Scientist: Which surface of this BolA-like protein from Ustilaginomycotina does the nanobody cover? Here are the starting sequences, each numbered sequentially, without antibody numbering.

Target: MSVEESIRAKLTGEFSPAHLFIRNDSSKHAHHAAMVAQGGGNGETHFFVELVSDAFAGKTHIARHRAVNALLAPEFERGLHALSLRLKTPAEVAKEQQGCCSSQA

Nanobody: EVQLVESGGGLVQAGGSLRLSCVASGISSRTYQLAWYRQPPGNERDWVATIYTEQKNDADSVKGRFTVSRDNAKNTLYLQMNSLEPEDTATYYCWDWRKRIWGQGTLVTVSS

A model of the two together, with the target as the first chain:
Amino acid sequence: MSVEESIRAKLTGEFSPAHLFIRNDSSKHAHHAAMVAQGGGNGETHFFVELVSDAFAGKTHIARHRAVNALLAPEFERGLHALSLRLKTPAEVAKEQQGCCSSQA
Amino acid sequence: EVQLVESGGGLVQAGGSLRLSCVASGISSRTYQLAWYRQPPGNERDWVATIYTEQKNDADSVKGRFTVSRDNAKNTLYLQMNSLEPEDTATYYCWDWRKRIWGQGTLVTVSS
Repeated sequence: MSVEESIRAKLTGEFSPAHLFIRNDSSKHAHHAAMVAQGGGNGETHFFVELVSDAFAGKTHIARHRAVNALLAPEFERGLHALSLRLKTPAEVAKEQQGCCSSQA
Repeated sequence: EVQLVESGGGLVQAGGSLRLSCVASGISSRTYQLAWYRQPPGNERDWVATIYTEQKNDADSVKGRFTVSRDNAKNTLYLQMNSLEPEDTATYYCWDWRKRIWGQGTLVTVSS
């Protein structure tokens, strides 16, 4: 099972997301000093994750990050180097668009 | 130009069923990033259900009563609503997670 597949399965199982988007950004970071020392990594070292879930209701930004990072600790042992996270509730998403861009930009 | 158009709303008796449609125009074969929300009168929009990849998730309040599905050939997302209750009365909206746009909404009224 790839690192990406493992992240997807764990996030799906733990948070029952309204929306989950995972993008592999590893090629953008192959020249990074830590990645150069590892021979450019294994191609699954950097991910962007957008996760929208009611499970985040009532949790601070820091608490959300800590929960995701704790869940994915084994993946950090398997070569995952960095996660860029956008962690929202569905209600937060709905409010973001009501205030600005309902007419479509 | 992307648009989402909901249809299928109406008046239905409690215990009844209704099927909503959301047609996405301007983007072919891009239904995997759509969701249903609803807005009860005087309240905020609540998430109802999403289909992404092959997985389906729904809100606890509708668990087991609503089924989301899609027809990729028609760029259409469906919401099959069964065992309707008066608290399901709301305007139902289609939402595109990628384009971050709403449809116009379709009103569902459930009478007792």

Colleague: It covers a patch of strands around target A18, H19 and V52, and the neighboring helix bearing P90, V93, A94 and Q97. The binder's CDR2 lies along the strand edge, framework Y37 and W102 meet the helix, and W47 and CDR3's W97 span both. All structures and binding effects here are computed, presumably sensible estimates, but never measurements.

Scientist: The best design so far is our template. In CDR3, W95 rests against target V93 and Q97. What does W95->L do?

Colleague: The predicted effect is positive, so this becomes the template. Leucine only grazes V93, while binder R98 now reaches target F21. That might help, but R98 and R100 also approach positive target residues, so the contacts offer no clear explanation.

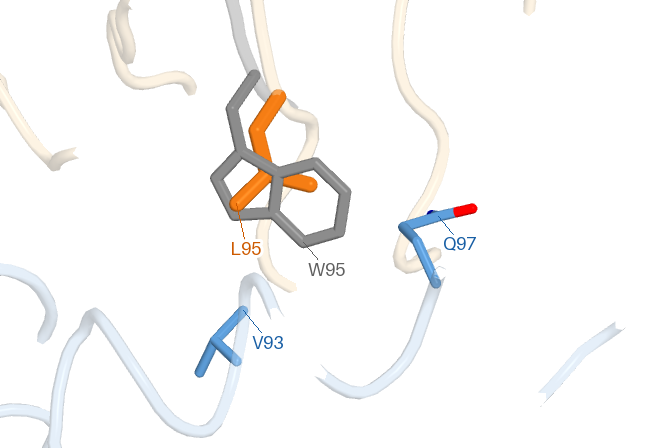
W95->L near target V93 and Q97, with the old side chain gray, the new one orange and target residues blue. These views use one predicted model apiece and draw its polar contacts as dashes; only those that persist from model to model count as bonds in the text.

Scientist: And K99->Y? That CDR3 lysine has no lasting contact with the target.

Colleague: It ranks worse and is dropped. Tyrosine finds no partner either, but the binder shifts, and its Y37 trades a hydrogen bond to the target's P90 backbone for one to H19. A residue outside the interface can apparently influence the pose.

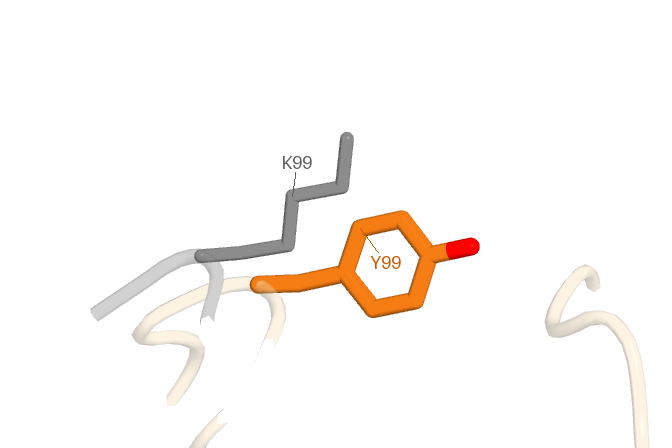
K99->Y, with no target residue close enough to draw.

Scientist: Next door, binder R98 leans on target F21, near the like charge of R23. How about R98->Y?

Colleague: That candidate comes out far behind in the prediction. The like-charge pairing goes, but tyrosine makes no steady contact in this template. Losing the hold on F21 may contribute.

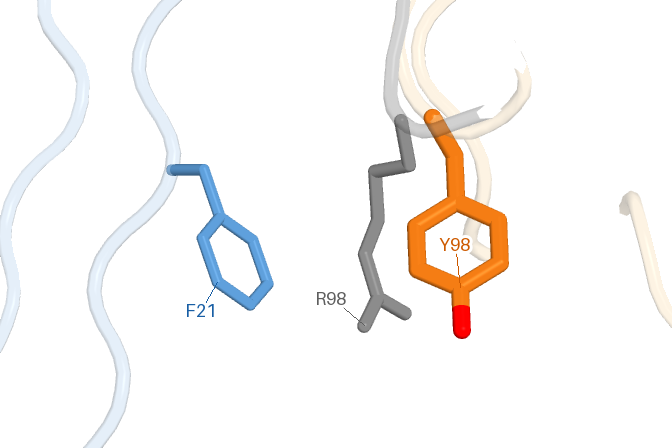
R98->Y beside target F21.

Scientist: Consider Q33->F/N57->I/W97->S. In CDR1, Q33 hydrogen-bonds to target H19 and the L20 backbone. In CDR2, N57 bonds to the backbone of target S16 and P17, while W97 covers target A18, H19, V52 and V93.

Colleague: It is expected to be a much weaker binder, and no reliable placement emerges. Two hydrogen-bonding amides and a large aromatic ring vanish together, so any of them could be responsible.

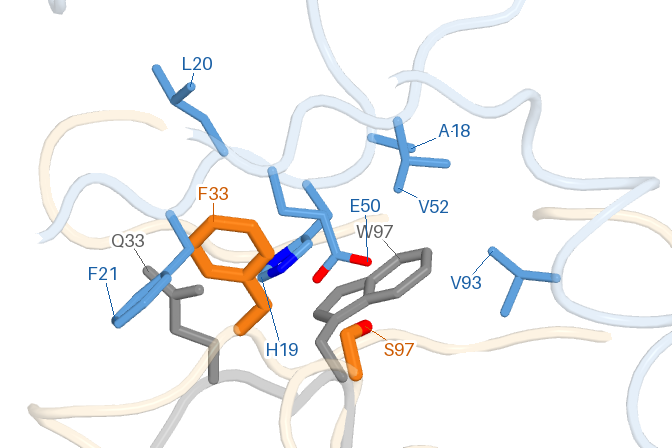
Q33->F/W97->S overlaid on the template's pose, near target A18, H19, V52 and V93.

Scientist: What about Y52->W/L95->Y/R98->E? Binder Y52, in CDR2, touches target P17, L95 grazes V93, and R98 meets F21.

Colleague: It ranks worse. The new tryptophan lies against target H19 and the tyrosine against V93 and Q97, but glutamate has no partner. Binder R100 also loses its salt bridge to target E96, so the CDR3 losses may outweigh the aromatic contacts.

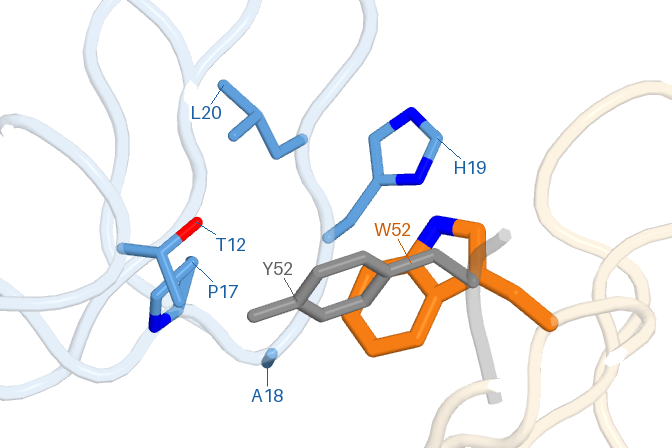
Y52->W near target P17, H19 and L20.

Scientist: Then Y52->D/W97->F/R100->N? Besides Y52 on target P17 and W97 on its broad patch, this changes R100, which forms salt bridges with target E50 and E96.

Colleague: The predicted effect is strongly negative. Phenylalanine keeps the tryptophan's partners, but aspartate loses touch with the target, and neutral asparagine only skims target E96 and Q97. The missing salt bridges and CDR2 ring are plausible causes.

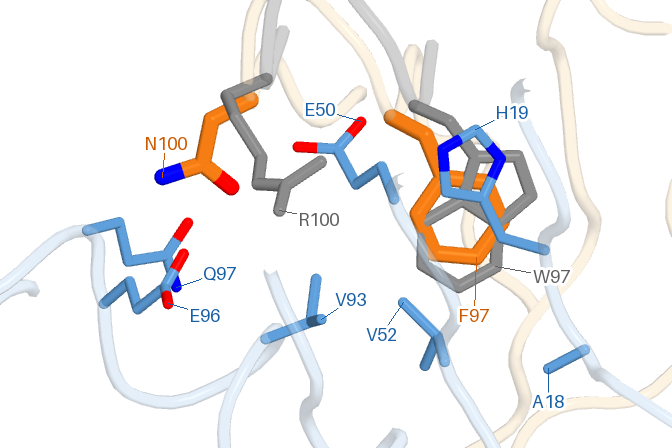
W97->F/R100->N near target H19, E50, V93 and E96.

Scientist: Q33->F/N57->Y/R98->M replaces both amides that bond along the target's strand edge, plus the arginine on F21. How does it fare?

Colleague: Far behind in the prediction, with its position on the target unresolved. Phenylalanine cannot reproduce glutamine's hydrogen bonds, which may matter, though that mutation is not isolated.

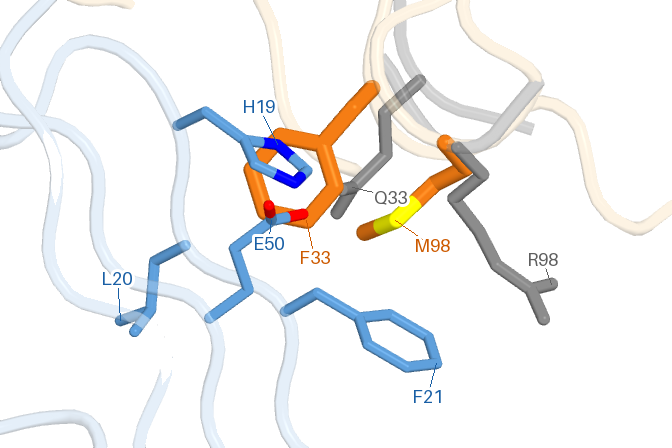
Q33->F/R98->M overlaid on the template's pose, near target H19, L20 and F21.

Scientist: In CDR2, T50 touches target A18 and hydrogen-bonds to its backbone. What happens with T50->V/W97->Y/R98->Q, which also changes the CDR3 residues over target H19 and F21?

Colleague: This ranks much worse, again without a trustworthy arrangement. Valine has threonine's shape but lacks its hydroxyl, so a lost backbone bond is one possible cause.

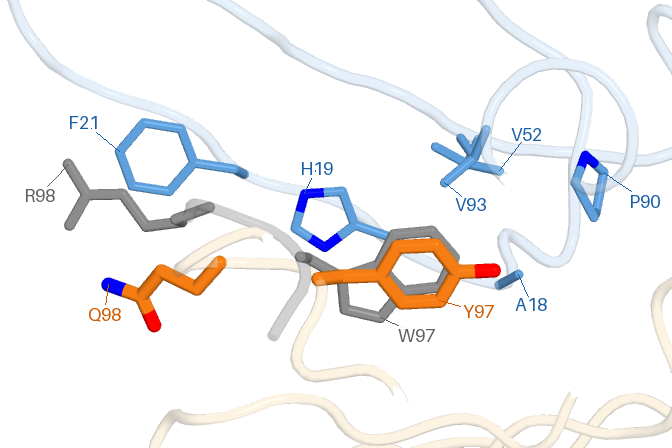
W97->Y/R98->Q near target A18, H19, F21 and V93.

Scientist: And S29->I/Y52->F/R98->Y? S29 in CDR1 has no stable partner, while Y52 and R98 touch target P17 and F21, respectively.

Colleague: A much weaker binder is expected. Isoleucine stays unengaged, phenylalanine meets target H19 and L20, and tyrosine does reach F21. Those contacts don't explain the drop, although R98->Y alone also does poorly in this template.

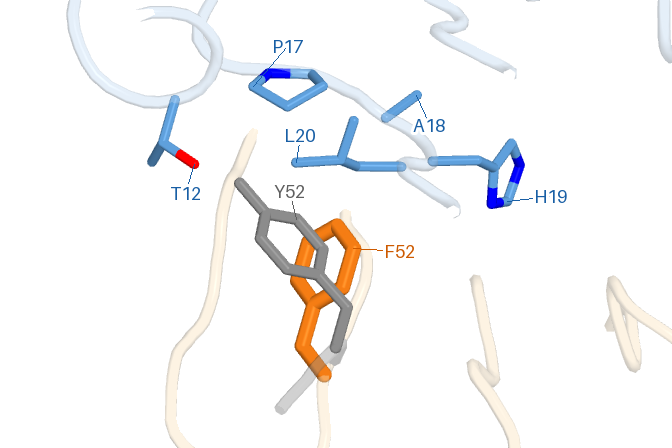
Y52->F near target P17, H19 and L20.

Scientist: What of T53->P, at a CDR2 position with no steady target contact?

Colleague: It ranks about the same, so the template stays. Proline makes no contact either, though neighboring Y52 gains hydrogen bonds to the backbone of target P17 and H19. Extra bonds need not improve a prediction.

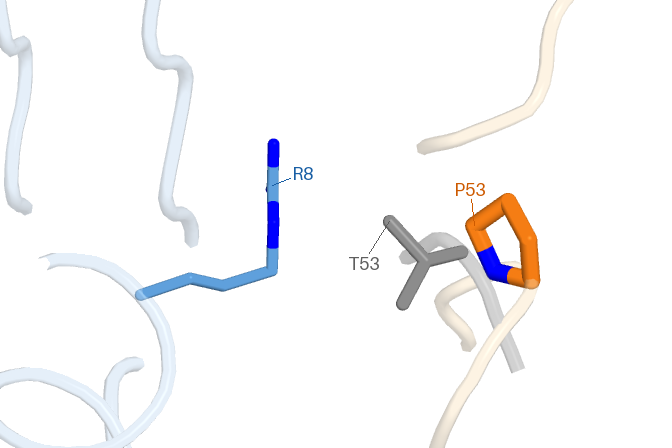
T53->P with target R8.

Scientist: Take N57->I/L95->T/R98->K. The old residues bond to the target's S16 and P17 backbone, graze V93 and touch F21, respectively.

Colleague: The predicted effect is heavily negative. Isoleucine lies against target T12 and S16, threonine brushes Q97, and lysine pairs with E50. The binder shifts, and Y37 loses its bond to target P90. The new salt bridge seemingly cannot make up for the lost backbone bonds.

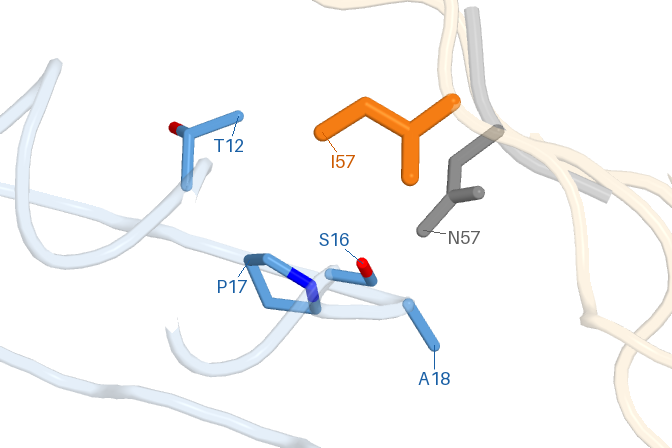
N57->I near target T12, S16 and P17.

Scientist: How about Q33->F/N57->S/R100->K? That changes the amides bonding around target H19 and P17, and the arginine bridging E50 and E96.

Colleague: It comes out far behind in the prediction. Serine keeps a bond to target P17, but phenylalanine moves to F21, and lysine sits near target K88 without either salt bridge. Binder W97 also loses target A18 and V93. Keeping a positive charge does not guarantee keeping its partners.

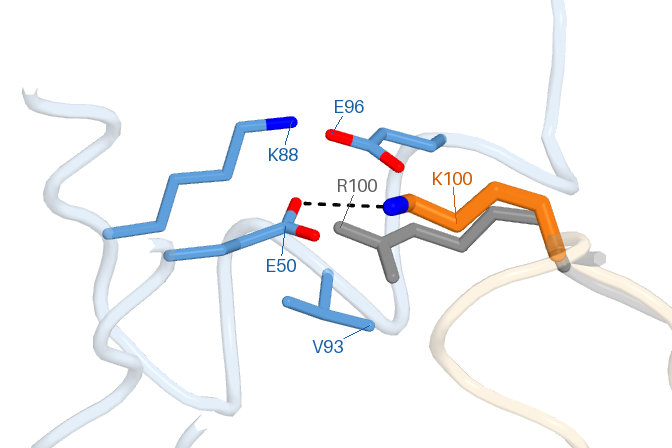
R100->K near target E50, K88, V93 and E96.

Scientist: What about Y52->F/Q55->G/L95->W? Y52 touches target P17, Q55 in CDR2 has no steady partner, and L95 grazes V93.

Colleague: This ranks better and becomes the template. Phenylalanine rests on target H19, the restored tryptophan lies against V93, and glycine makes no contact. Binder W97 gains a hydrogen bond to the target's A18 backbone, while R98 and R100 leave the like charges of target R23 and K88. Any of this could help. Since leucine is favored at 95 in the starting design, the preference there may depend on context.

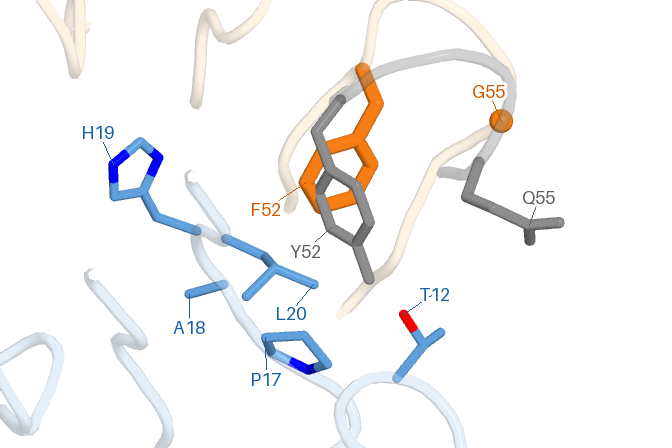
Y52->F/Q55->G near target P17, H19 and L20.

Scientist: Now R98 has no steady partner, while W97 covers its patch and R100 bridges target E50 and E96. What does W97->Y/R98->W/R100->H do?

Colleague: It is expected to bind much more weakly. Tryptophan reaches target F21 and histidine hydrogen-bonds to E96, but tyrosine loses target V52 and the salt bridges disappear. The pose shifts too, and the binder's Y37 and E44 lose their links to target P90 and K95. The cost seems spread across the interface.

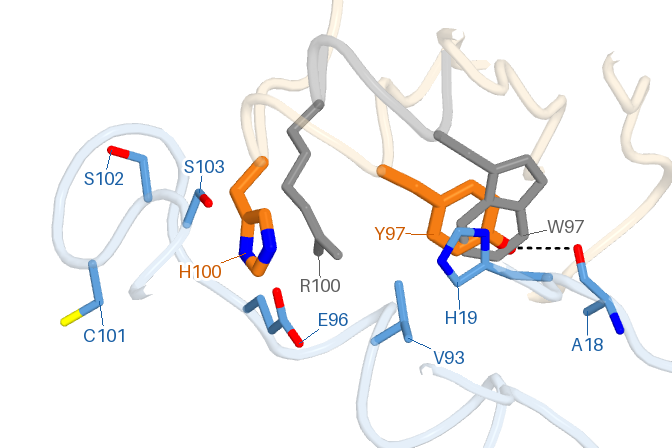
W97->Y/R100->H near target A18, H19, V93 and E96.

Scientist: And N57->K/R98->I/R100->P? N57 bonds to the target's S16 and P17 backbone, R98 is free, and R100 holds its salt bridges.

Colleague: It ranks far worse, with no dependable binding geometry. Proline cannot form those bridges and may distort CDR3, though losing the asparagine could matter as much.

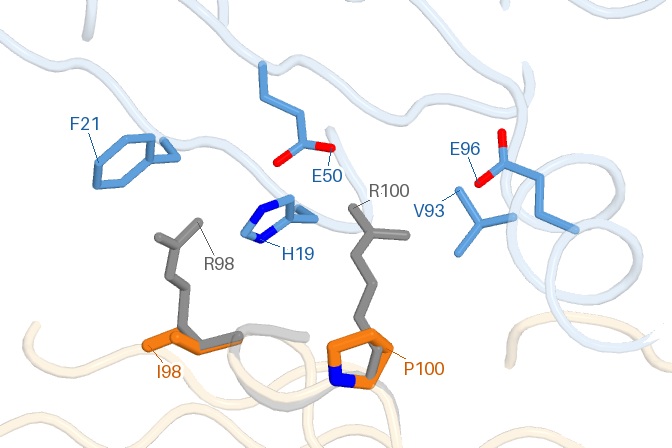
R100->P/R98->I overlaid on the template's pose, near target F21, E50 and E96.

Scientist: Q33->S/F52->V/N57->V changes the binder residues lining the target from S16 to L20, with F52 on H19. What is predicted?

Colleague: A large negative effect. Serine scarcely reaches target H19, V52 of the binder loses contact, and its V57 only skims target S16 and P17. These side chains are probably too short or too nonpolar to hold the strand edge.

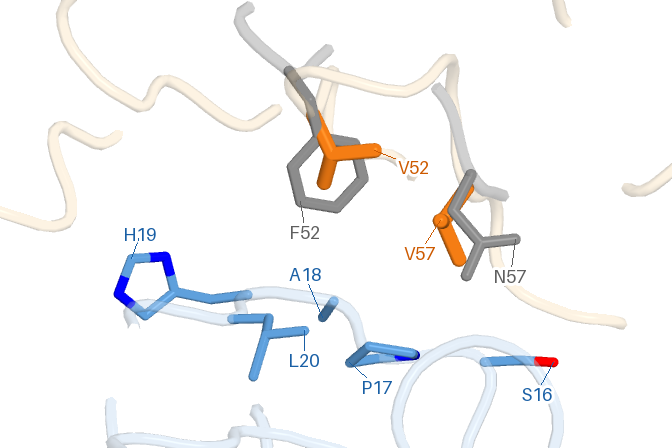
N57->V/F52->V near target S16, P17 and H19.

Scientist: Then F52->P/R98->N/R100->M, replacing the ring on target H19, the free arginine and the salt-bridging one?

Colleague: That falls far behind in the prediction, and its placement is uncertain. Methionine offers length without charge and proline has no aromatic face, so both losses may count.

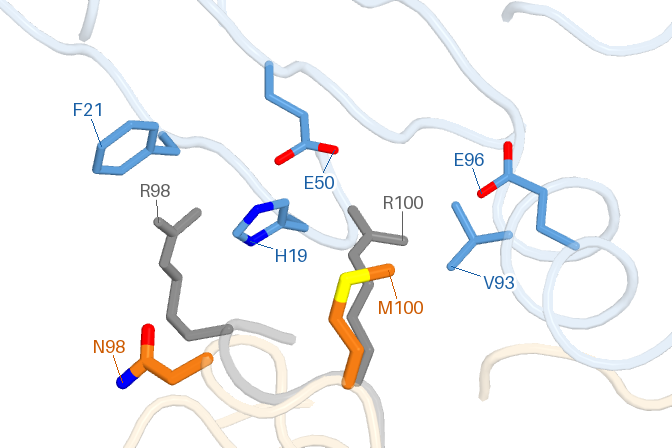
R100->M/R98->N overlaid on the template's pose, near target F21, E50 and E96.

Scientist: What about Y32->N/K56->A/R98->Y, in CDR1, CDR2 and CDR3? None of the old residues steadily touches the target.

Colleague: It is expected to be a stronger binder and becomes the template. Tyrosine settles against target F21, the other two remain unengaged, and binder N57 loses its bond to target S16. Aromatic contact may help, but R98->Y fares badly in the earlier template even when it reaches F21, so the accompanying mutations or the changed template probably matter.

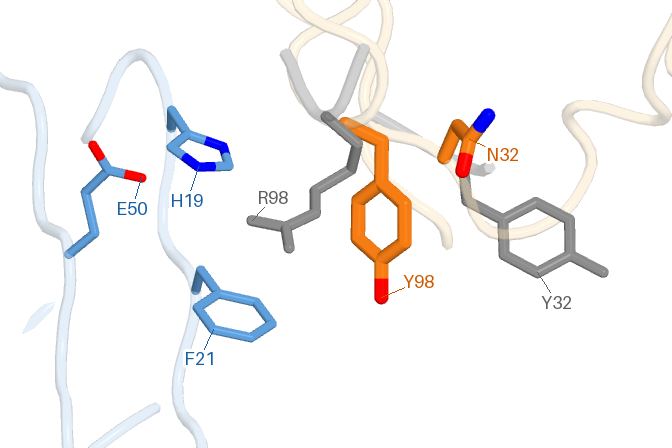
R98->Y/Y32->N near target H19, F21 and E50.

Scientist: And T50->K/F52->Y/R100->Y? T50 bonds to the target's A18 backbone, F52 rests on H19, and R100 pairs with E50 near R86.

Colleague: It ranks much worse, with no convincing pose. Lysine may crowd the space threonine fits, and tyrosine at 100 cannot form a salt bridge.

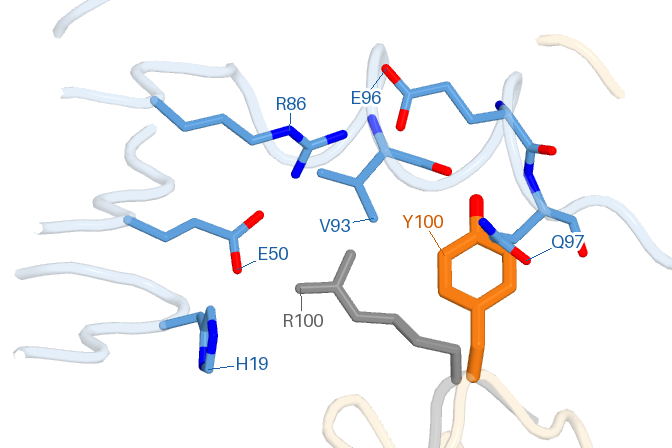
R100->Y overlaid on the template's pose, near target E50, R86 and E96.

Scientist: Which design is best overall?

Colleague: The template carrying Y32->N/Y52->F/Q55->G/K56->A/R98->Y, with W95 as at the start. It ranks far better than the starting design, and its interface is confidently predicted.

Final nanobody: EVQLVESGGGLVQAGGSLRLSCVASGISSRTNQLAWYRQPPGNERDWVATIFTEGANDADSVKGRFTVSRDNAKNTLYLQMNSLEPEDTATYYCWDWYKRIWGQGTLVTVSS

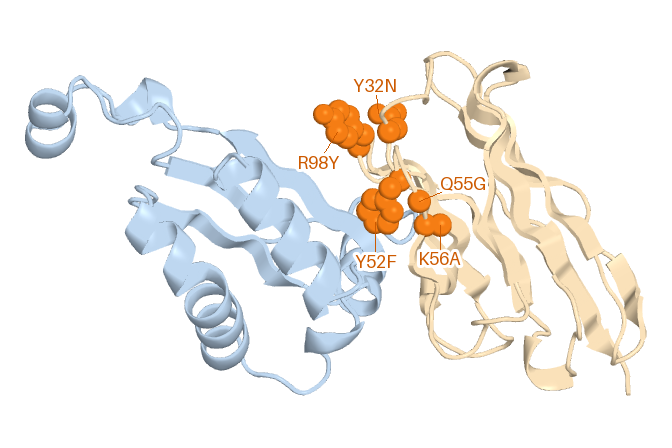
The final complex, with the target pale blue, the binder pale orange and side chains that differ from the start as orange spheres.

Scientist: So what does this target want from a binder?

Colleague: The predictions favor hydrogen-bonding side chains along its strand edge: binder Q33 for target H19 and L20, T50 for A18, and N57 for P17. They favor aromatic rings nearby, with binder F52 on target H19, W97 across A18, H19, V52 and V93, and, in the right context, Y98 on F21. Binder Y37, W47, W95 and W102 cover the helix, and R100 supplies a long, positive partner for target E50.

They disfavor candidates that replace binder Q33, T50, N57, W97 or R100, or remove the ring at 52. Those changes all come in combinations, so their individual weights remain uncertain. Poses that break the bond from binder Y37 to target P90 also rank worse, and a new contact is best judged by what the rest of the interface keeps.